# Substitutions in a minibinder against a MaoC-like domain-containing protein

The target was a MaoC-like domain-containing protein from unclassified Actinomycetota.

Target sequence: MPAAPLPLPGERLATLRVGASRADLLEYASASGDWNPIHWDHRAARAAGLPGTIVHGLLMSAWMIRAASRLAPGPRPLATMRARFRSPLRPGIGAELGGSVLAVEDDGAEIDLTLGSGGDSMVTARVRVTR

Starting binder: GLEPPGYDEEIDFLAPLSPEEIEEIAEDDPPPGVVAYPVIITRRDDRAEETFPALVVIQRDPDDPSEITRLYILQLNPDGTPPRKLRFVKLPLR

A model of the two together, with the target as the first chain:
């Protein structure tokens, strides 16, 4: 498998539009085994202090891994990700995932990612991709 | 766990499973281009920290390895086994 070329420092990653319907969340729950009812039961979400059901945190992490993996020159998608989750995403609400390259070294790169909607940052992450 | 807003998450990738290891945990035949990576996930907020194993499953287009066609994360039991055999499921890609 050919390795992707490393990006340039300061380069912005192409914006990816992401989101999940209620049906997508049920499919993800089945695949992942995460049946926490805050993701599919409105009353359970309200009881947990949320305004309604929310997208799985690990599904949002999966979107971020996918975006960063296009810059991974080696066989694995990335070495590490550190993320701050600030606010949840509702099913049916679209979000935009973008990023920029902080640093490039011989063996990899450091990338910032932001997942946001309507100008608000919901998740920020720092990832390391390697050769 | 620590799903509500206001938490940090770290994901550390380990060496990928061999094709034989994938076959042992899969309920169906994996499609071409599937690779599975064990990961260690740490979540923390101002009150608690939780660490658990998970599996990142990626399918890449065998004719265009830069194109990911499926990706999902499966939380594993504390002993590192999947809670049920792996099923290949389309993740939402937008």

All structures and binding changes described here were computed, not measured.

## Round 1: I73V+Q75L

I73V+Q75L left predicted binding about the same, and the starting design was kept. In the binder's fourth strand, the shorter Val73 lost contact with target Ser61, while Leu75 gained a backbone hydrogen bond to target Ser32 and packing against Asp34. Loss and gain may have cancelled.

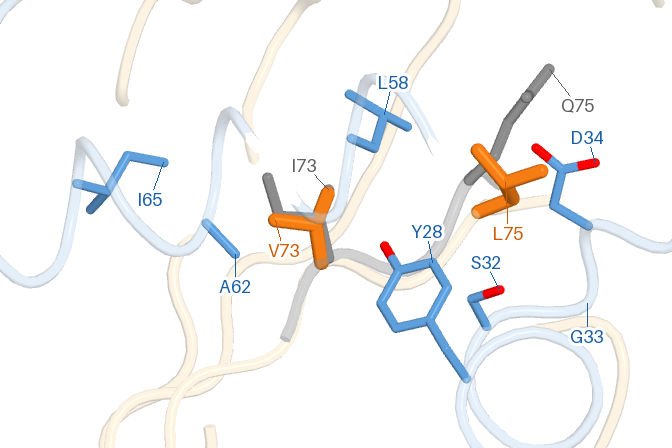
I73V+Q75L near target Ser32, Asp34 and Leu58, with old side chains gray, new ones orange and target residues blue. Only one of the repeated predictions is pictured each time, with dashes for its possible hydrogen bonds; a bond that most other predictions lack is treated as absent in the text.

## Round 2: E9I+P65I

Predicted binding hardly changed with E9I+P65I. In the binder's first strand, Ile9 traded glutamate's hydrogen bond to target Ser61 for nonpolar contact with Gly57 and Leu58, preserving backbone pairing with Ala83. Binder loop residue Ile65 only grazed the target.

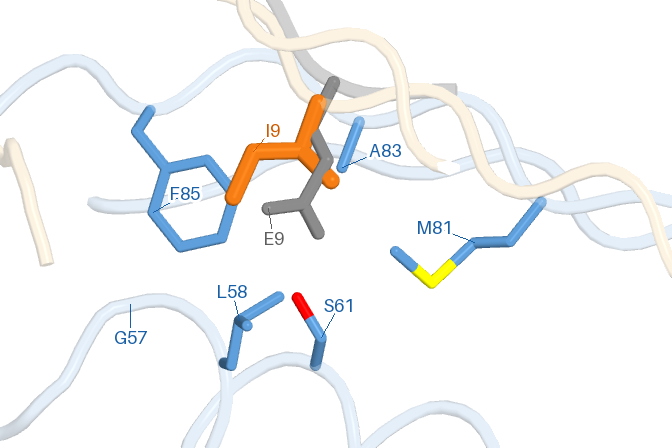
E9I beside target Gly57, Leu58, Ser61 and Phe85.

## Round 3: R70N+L71A+L74Y+Q75L

R70N+L71A+L74Y+Q75L, all in the fourth strand, was predicted to stabilize the complex and became the best design so far. Binder Leu75 again bonded to the backbone of target Ser32 and lay against Asp34, now also reaching Leu58. The binder's larger Tyr74 covered target Ala31 as well as Ser32. Its Ala71 gave up target Ile65, which binder Val56 now met, and position 70 remained without lasting contact. Better packing around target Ser32 plausibly helped, although no substitution was tested alone.

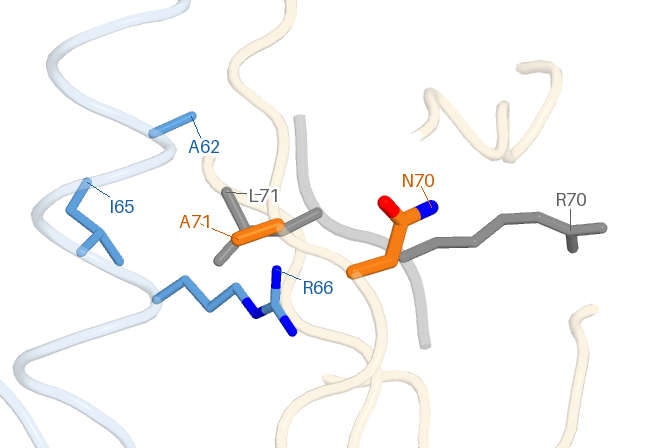
L71A and R70N with target Ala62, Ile65 and Arg66.

## Round 4: D8F+I11Q+F13E+S66Y

Predicted binding was far weaker with D8F+I11Q+F13E+S66Y. The binder's first strand lost its salt bridge to target Arg84 and its backbone pairing with Met81 and Ala79. Binder Phe13 had rested on target Ile65, Leu78 and Ala79, a nonpolar patch probably ill suited to glutamate. New loop contacts from Tyr66 to target Ala4 and Pro73 did not compensate.

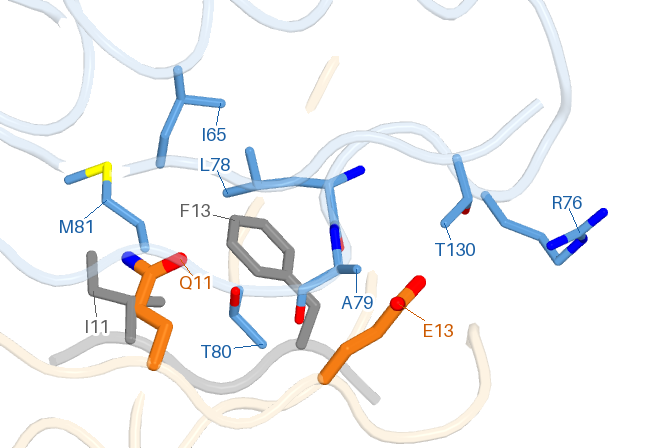
F13E and I11Q near target Ile65, Leu78, Ala79 and Met81.

## Round 5: V56T+E67D+R84Q+L91R

V56T+E67D+R84Q+L91R made little difference to predicted binding. Binder loop residue Arg91 replaced leucine's packing against target Asp24, Glu27, Tyr28 and Leu59 with a salt bridge to Glu27, perhaps an even exchange. Thr56, shaped like valine, still met target Ile65, while binder positions 67 and 84 loosened their contacts.

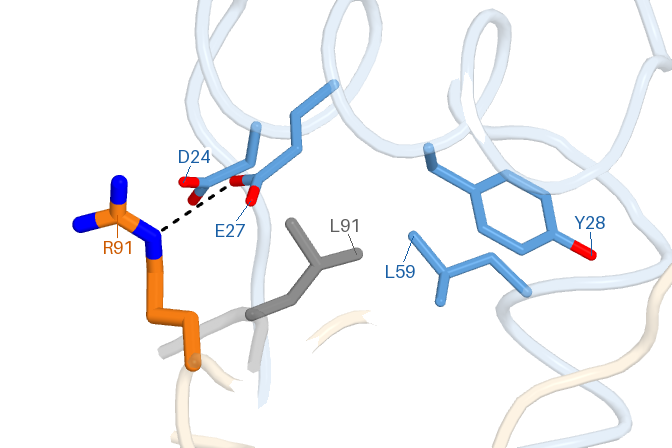
L91R among target Asp24, Glu27, Tyr28 and Leu59.

## Round 6: L75A+R87I

L75A+R87I was predicted to destabilize the complex. Trimming binder Leu75 removed its packing against target Asp34 and Leu58 and its backbone bond to Ser32, suggesting that the side chain had held the strand in place. Binder loop position 87 also lost its hydrogen bond to target Ser30, so either substitution could have been responsible.

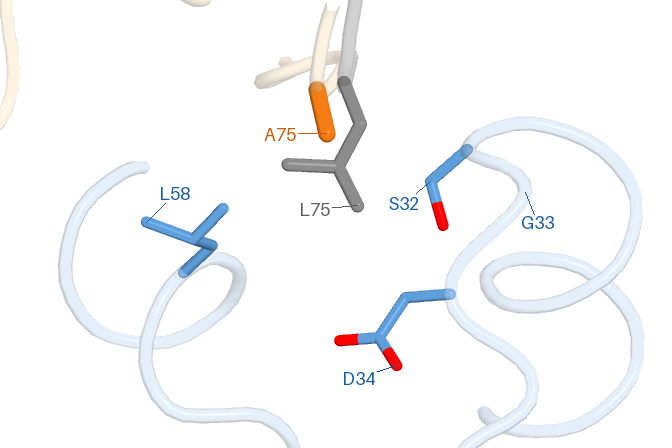
L75A beside target Ser32, Asp34 and Leu58.

## Round 7: D12Q+I73T

With D12Q+I73T, predicted binding was weaker. Binder Thr73 retained the backbone hydrogen bond to target Tyr28 and contact with Leu58, but withdrew from Ser61 and Ala62. Binder position 12 stayed marginal, making the smaller, more polar threonine against the target helix the likelier cause.

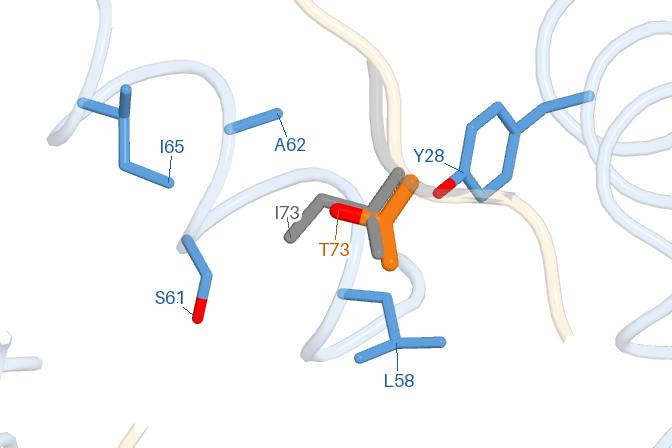
I73T facing target Tyr28, Leu58, Ser61 and Ala62.

## Round 8: I11M+F13H+V56M+R84T

I11M+F13H+V56M+R84T weakened predicted binding. Binder His13 hydrogen-bonded to the target backbone but lost phenylalanine's packing against target Ile65 and Leu78, again suggesting a preference for a nonpolar side chain. The binder's Met11 and Met56 contacted target Met81 and Ile65 respectively, while its Thr84 lost arginine's bond to target Ser30.

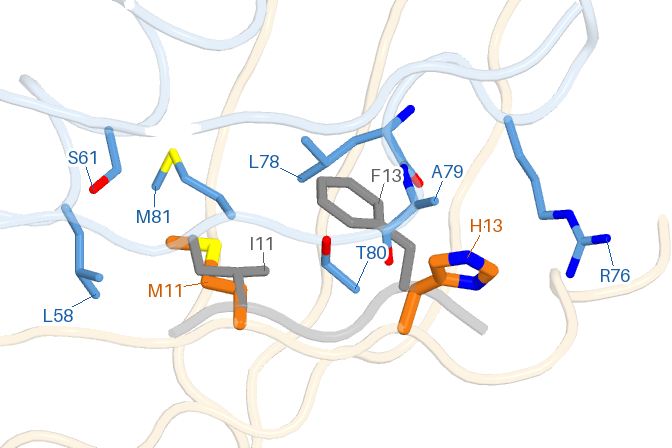
F13H and I11M with target Arg76, Leu78, Ala79 and Met81.

## Round 9: R60E+P92R

The complex was predicted to be about as stable with R60E+P92R. In the binder's third strand, Glu60 gave up arginine's hydrogen bonds to the backbone of target Ser69 and Ala72, which thus appeared dispensable. Binder loop position 92 lost only a faint contact with target Gly19.

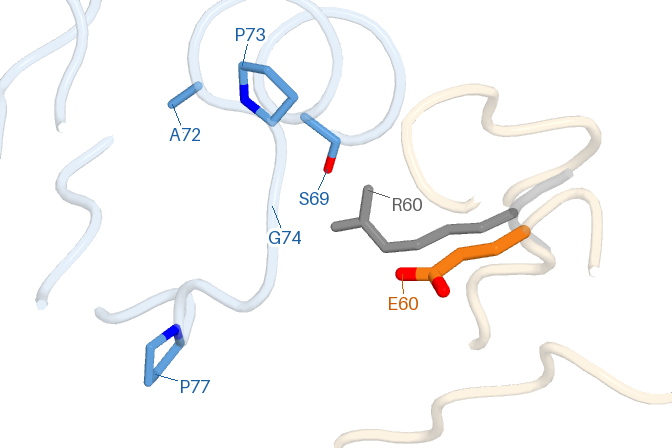
R60E near target Ser69, Ala72 and Pro73.

## Round 10: P5E+I41L+D64G+Y72H

Weaker predicted binding followed P5E+I41L+D64G+Y72H. Binder Tyr72, in the fourth strand, had leaned on target Tyr28, which the smaller histidine merely brushed. The other substituted positions had little contact before or after. Binder Phe13 and Val56 also left target Ile65, so the cost may have been spread across the interface.

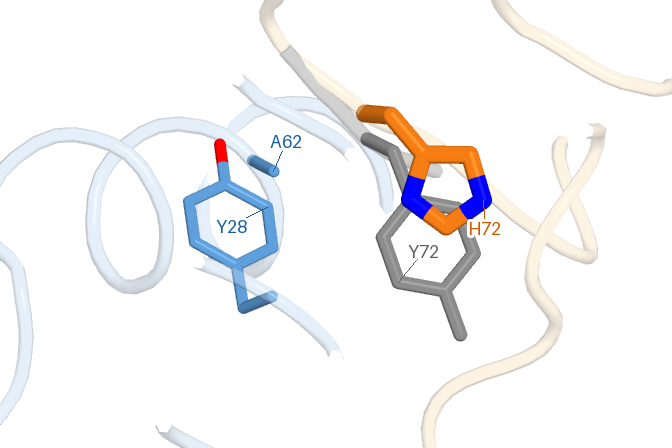
Y72H beside target Tyr28 and Ala62.

## Round 11: G6Q+D8W+R84D+V89Y

G6Q+D8W+R84D+V89Y left predicted binding essentially unchanged. Binder Trp8 lay against target Arg84 without aspartate's salt bridge, suggesting that this charge pair was not essential. In the binder's loops, Gln6 reached target Arg86, Asp84 lost the bond to target Ser30, and Tyr89 kept target Ala31 but lost Glu27.

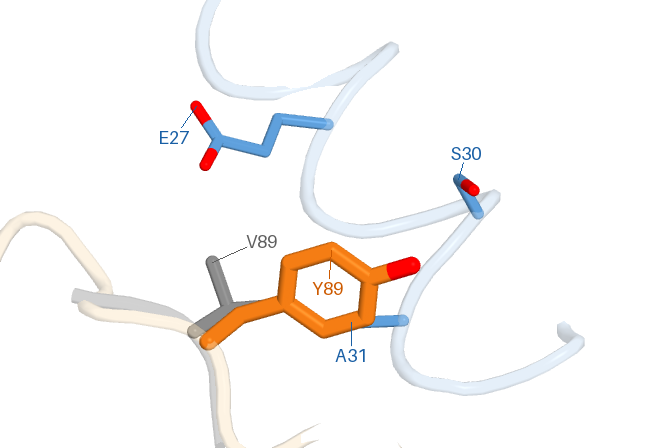
V89Y near target Glu27, Ser30 and Ala31.

## Round 12: D8Y+E9W+Y37F+R84W

D8Y+E9W+Y37F+R84W was predicted to destabilize the complex greatly. In order, the substitutions removed a salt bridge to target Arg84 and hydrogen bonds to target Ser61, Pro75 and Ser30, although every new ring found packing. Similar losses at binder positions 8, 9 and 84 had been tolerated earlier. Their accumulation, the missing hydroxyl at binder position 37 or the bulk of Trp9 may explain the difference.

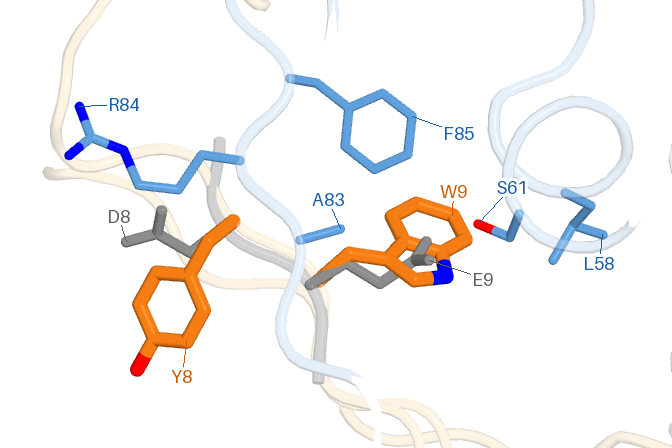
E9W and D8Y with target Leu58, Ser61, Arg84 and Phe85.

## Round 13: G6F+I41A+P65W+R84Y

Predicted binding stayed level with G6F+I41A+P65W+R84Y. The binder's new loop rings, Phe6 and Trp65, met target Arg86 and Pro73 respectively. Its Tyr84 lost the bond to target Ser30, and its Ala41 fell short of target Leu58. The added peripheral packing brought no evident net benefit.

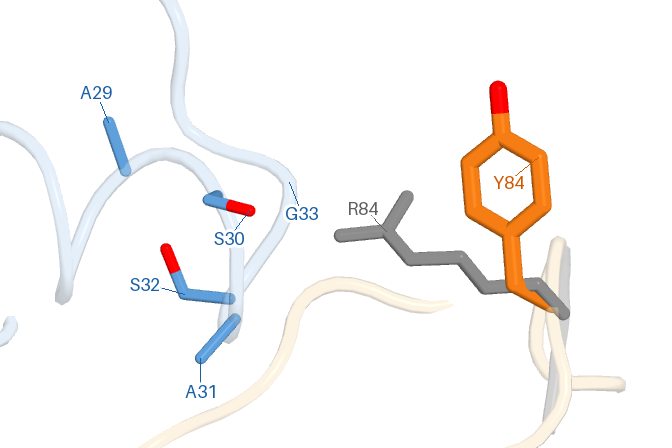
R84Y near target Ser30, Ala31 and Gly33.

## Round 14: D8E+E10F+I68V+L93F

D8E+E10F+I68V+L93F had little effect on predicted stability. The conservative Glu8 kept the salt bridge to target Arg84, and Val68 the loop contacts with target Arg66, Ser69 and Arg70. Binder Phe10 and Phe93 added target Thr80 and Trp63 respectively, perhaps offset by a lost salt bridge between binder Arg94 and target Asp24.

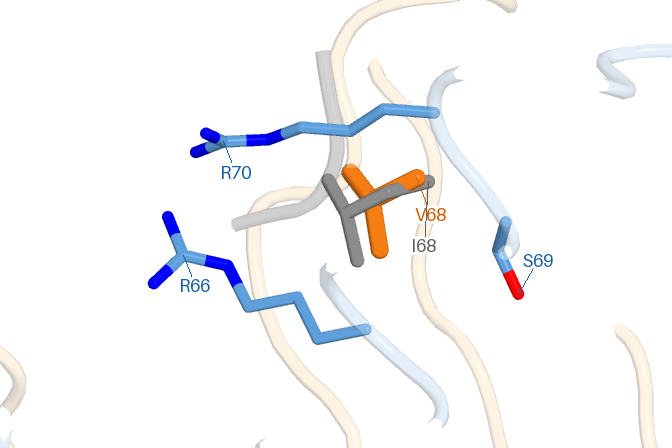
I68V beside target Arg66, Ser69 and Arg70.

## Round 15: P5K+V89I

Predicted binding was stronger with P5K+V89I, which joined the round 3 substitutions in the best design so far. One carbon larger than valine, binder Ile89 reached target Tyr28 while retaining Glu27 and Ala31. Binder Lys5 made no lasting contact, but its neighbour Pro4 settled against target Ile38 and Ala48, possibly because removing a proline let the loop rearrange. Either substitution could have supplied the gain.

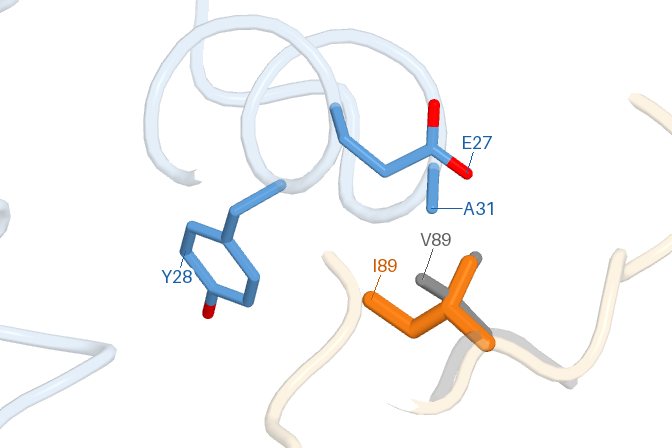
V89I with target Glu27, Tyr28 and Ala31.

## Round 16: P4T+P16R

Against this new best, P4T+P16R made predicted binding far weaker. Binder Thr4 left the nonpolar patch of target Ile38, Ala48 and Leu50. The first strand apparently slipped, with binder Glu9 replacing Tyr7 as the backbone partner of target Phe85. Binder Arg16, in a loop beyond that strand, gained a backbone hydrogen bond to target Arg76 and may also have encouraged the shift.

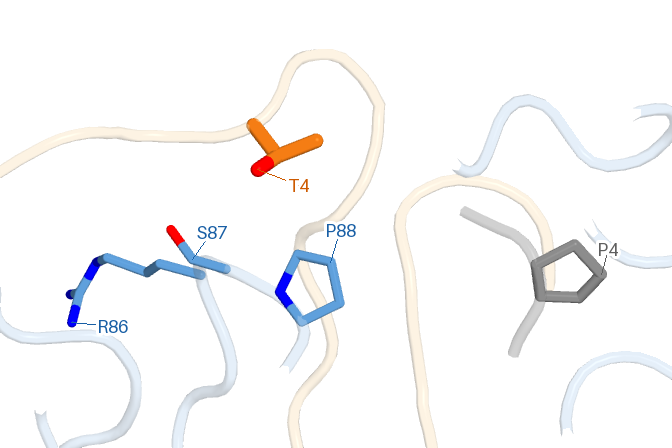
P4T near target Arg86, Ser87 and Pro88, with the old binder laid onto the new pose.

## Round 17: S66D+E67R+T69S+I73L

S66D+E67R+T69S+I73L was predicted to destabilize the complex. Reversing the charge at binder loop position 67 removed a salt bridge to target Arg70, and binder Ser69 lost a backbone hydrogen bond to target Arg66. Binder Asp66 gained contact with target Pro73. Binder Leu73 kept isoleucine's partners, so the contacts did not reveal whether its different branching mattered.

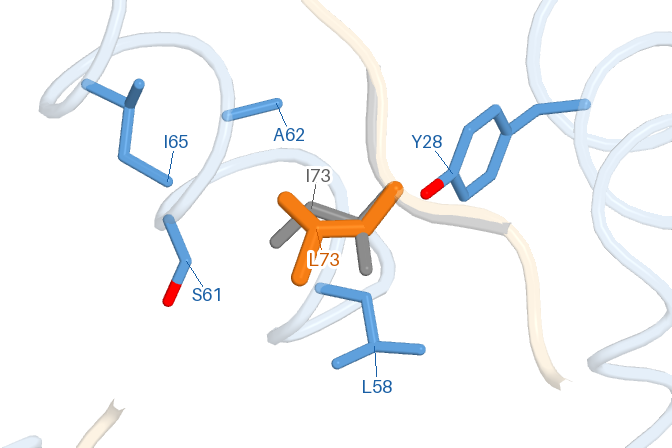
I73L facing target Tyr28, Leu58, Ser61 and Ala62.

## The final design

The best design overall came from round 15 and carried P5K+R70N+L71A+L74Y+Q75L+V89I. Its predicted binding was far stronger than that of the starting binder, and its interface was modelled with confidence.

Final binder: GLEPKGYDEEIDFLAPLSPEEIEEIAEDDPPPGVVAYPVIITRRDDRAEETFPALVVIQRDPDDPSEITNAYIYLLNPDGTPPRKLRFIKLPLR

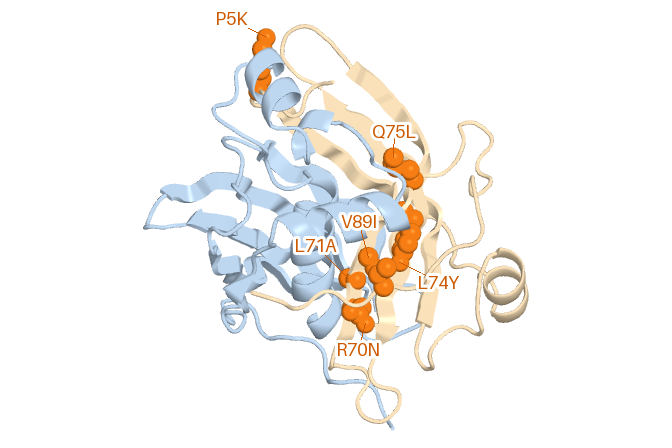
The final complex, with the target pale blue, the binder pale orange and side chains differing from the start as orange spheres.

## What this target wants from a binder

The predictions favored two anchoring strands, although every side-chain preference was inferred from combined substitutions. The binder's first strand paired with target Ala79, Met81, Ala83 and Phe85. It fared best with nonpolar Phe13 against target Ile65 and Leu78, and with the preceding loop's Pro4 against target Ile38 and Ala48.

In the binder's fourth strand, the predictions favored tyrosines at 72 and 74 against target Tyr28, Ala31 and Ser32, a nonpolar, beta-branched residue at 73 against target Leu58 and Ala62, and leucine at 75 beside target Asp34 and Leu58. Binder Ile89 extended this packing, and an acidic residue at binder position 67 suited target Arg70.

The predictions disfavored designs that made binder positions 4, 13 or 73 polar, shortened Leu75, or exchanged several polar contacts for aromatic bulk at once. Peripheral hydrogen bonds, such as those from binder Arg60 and Arg84, could be lost at little predicted cost.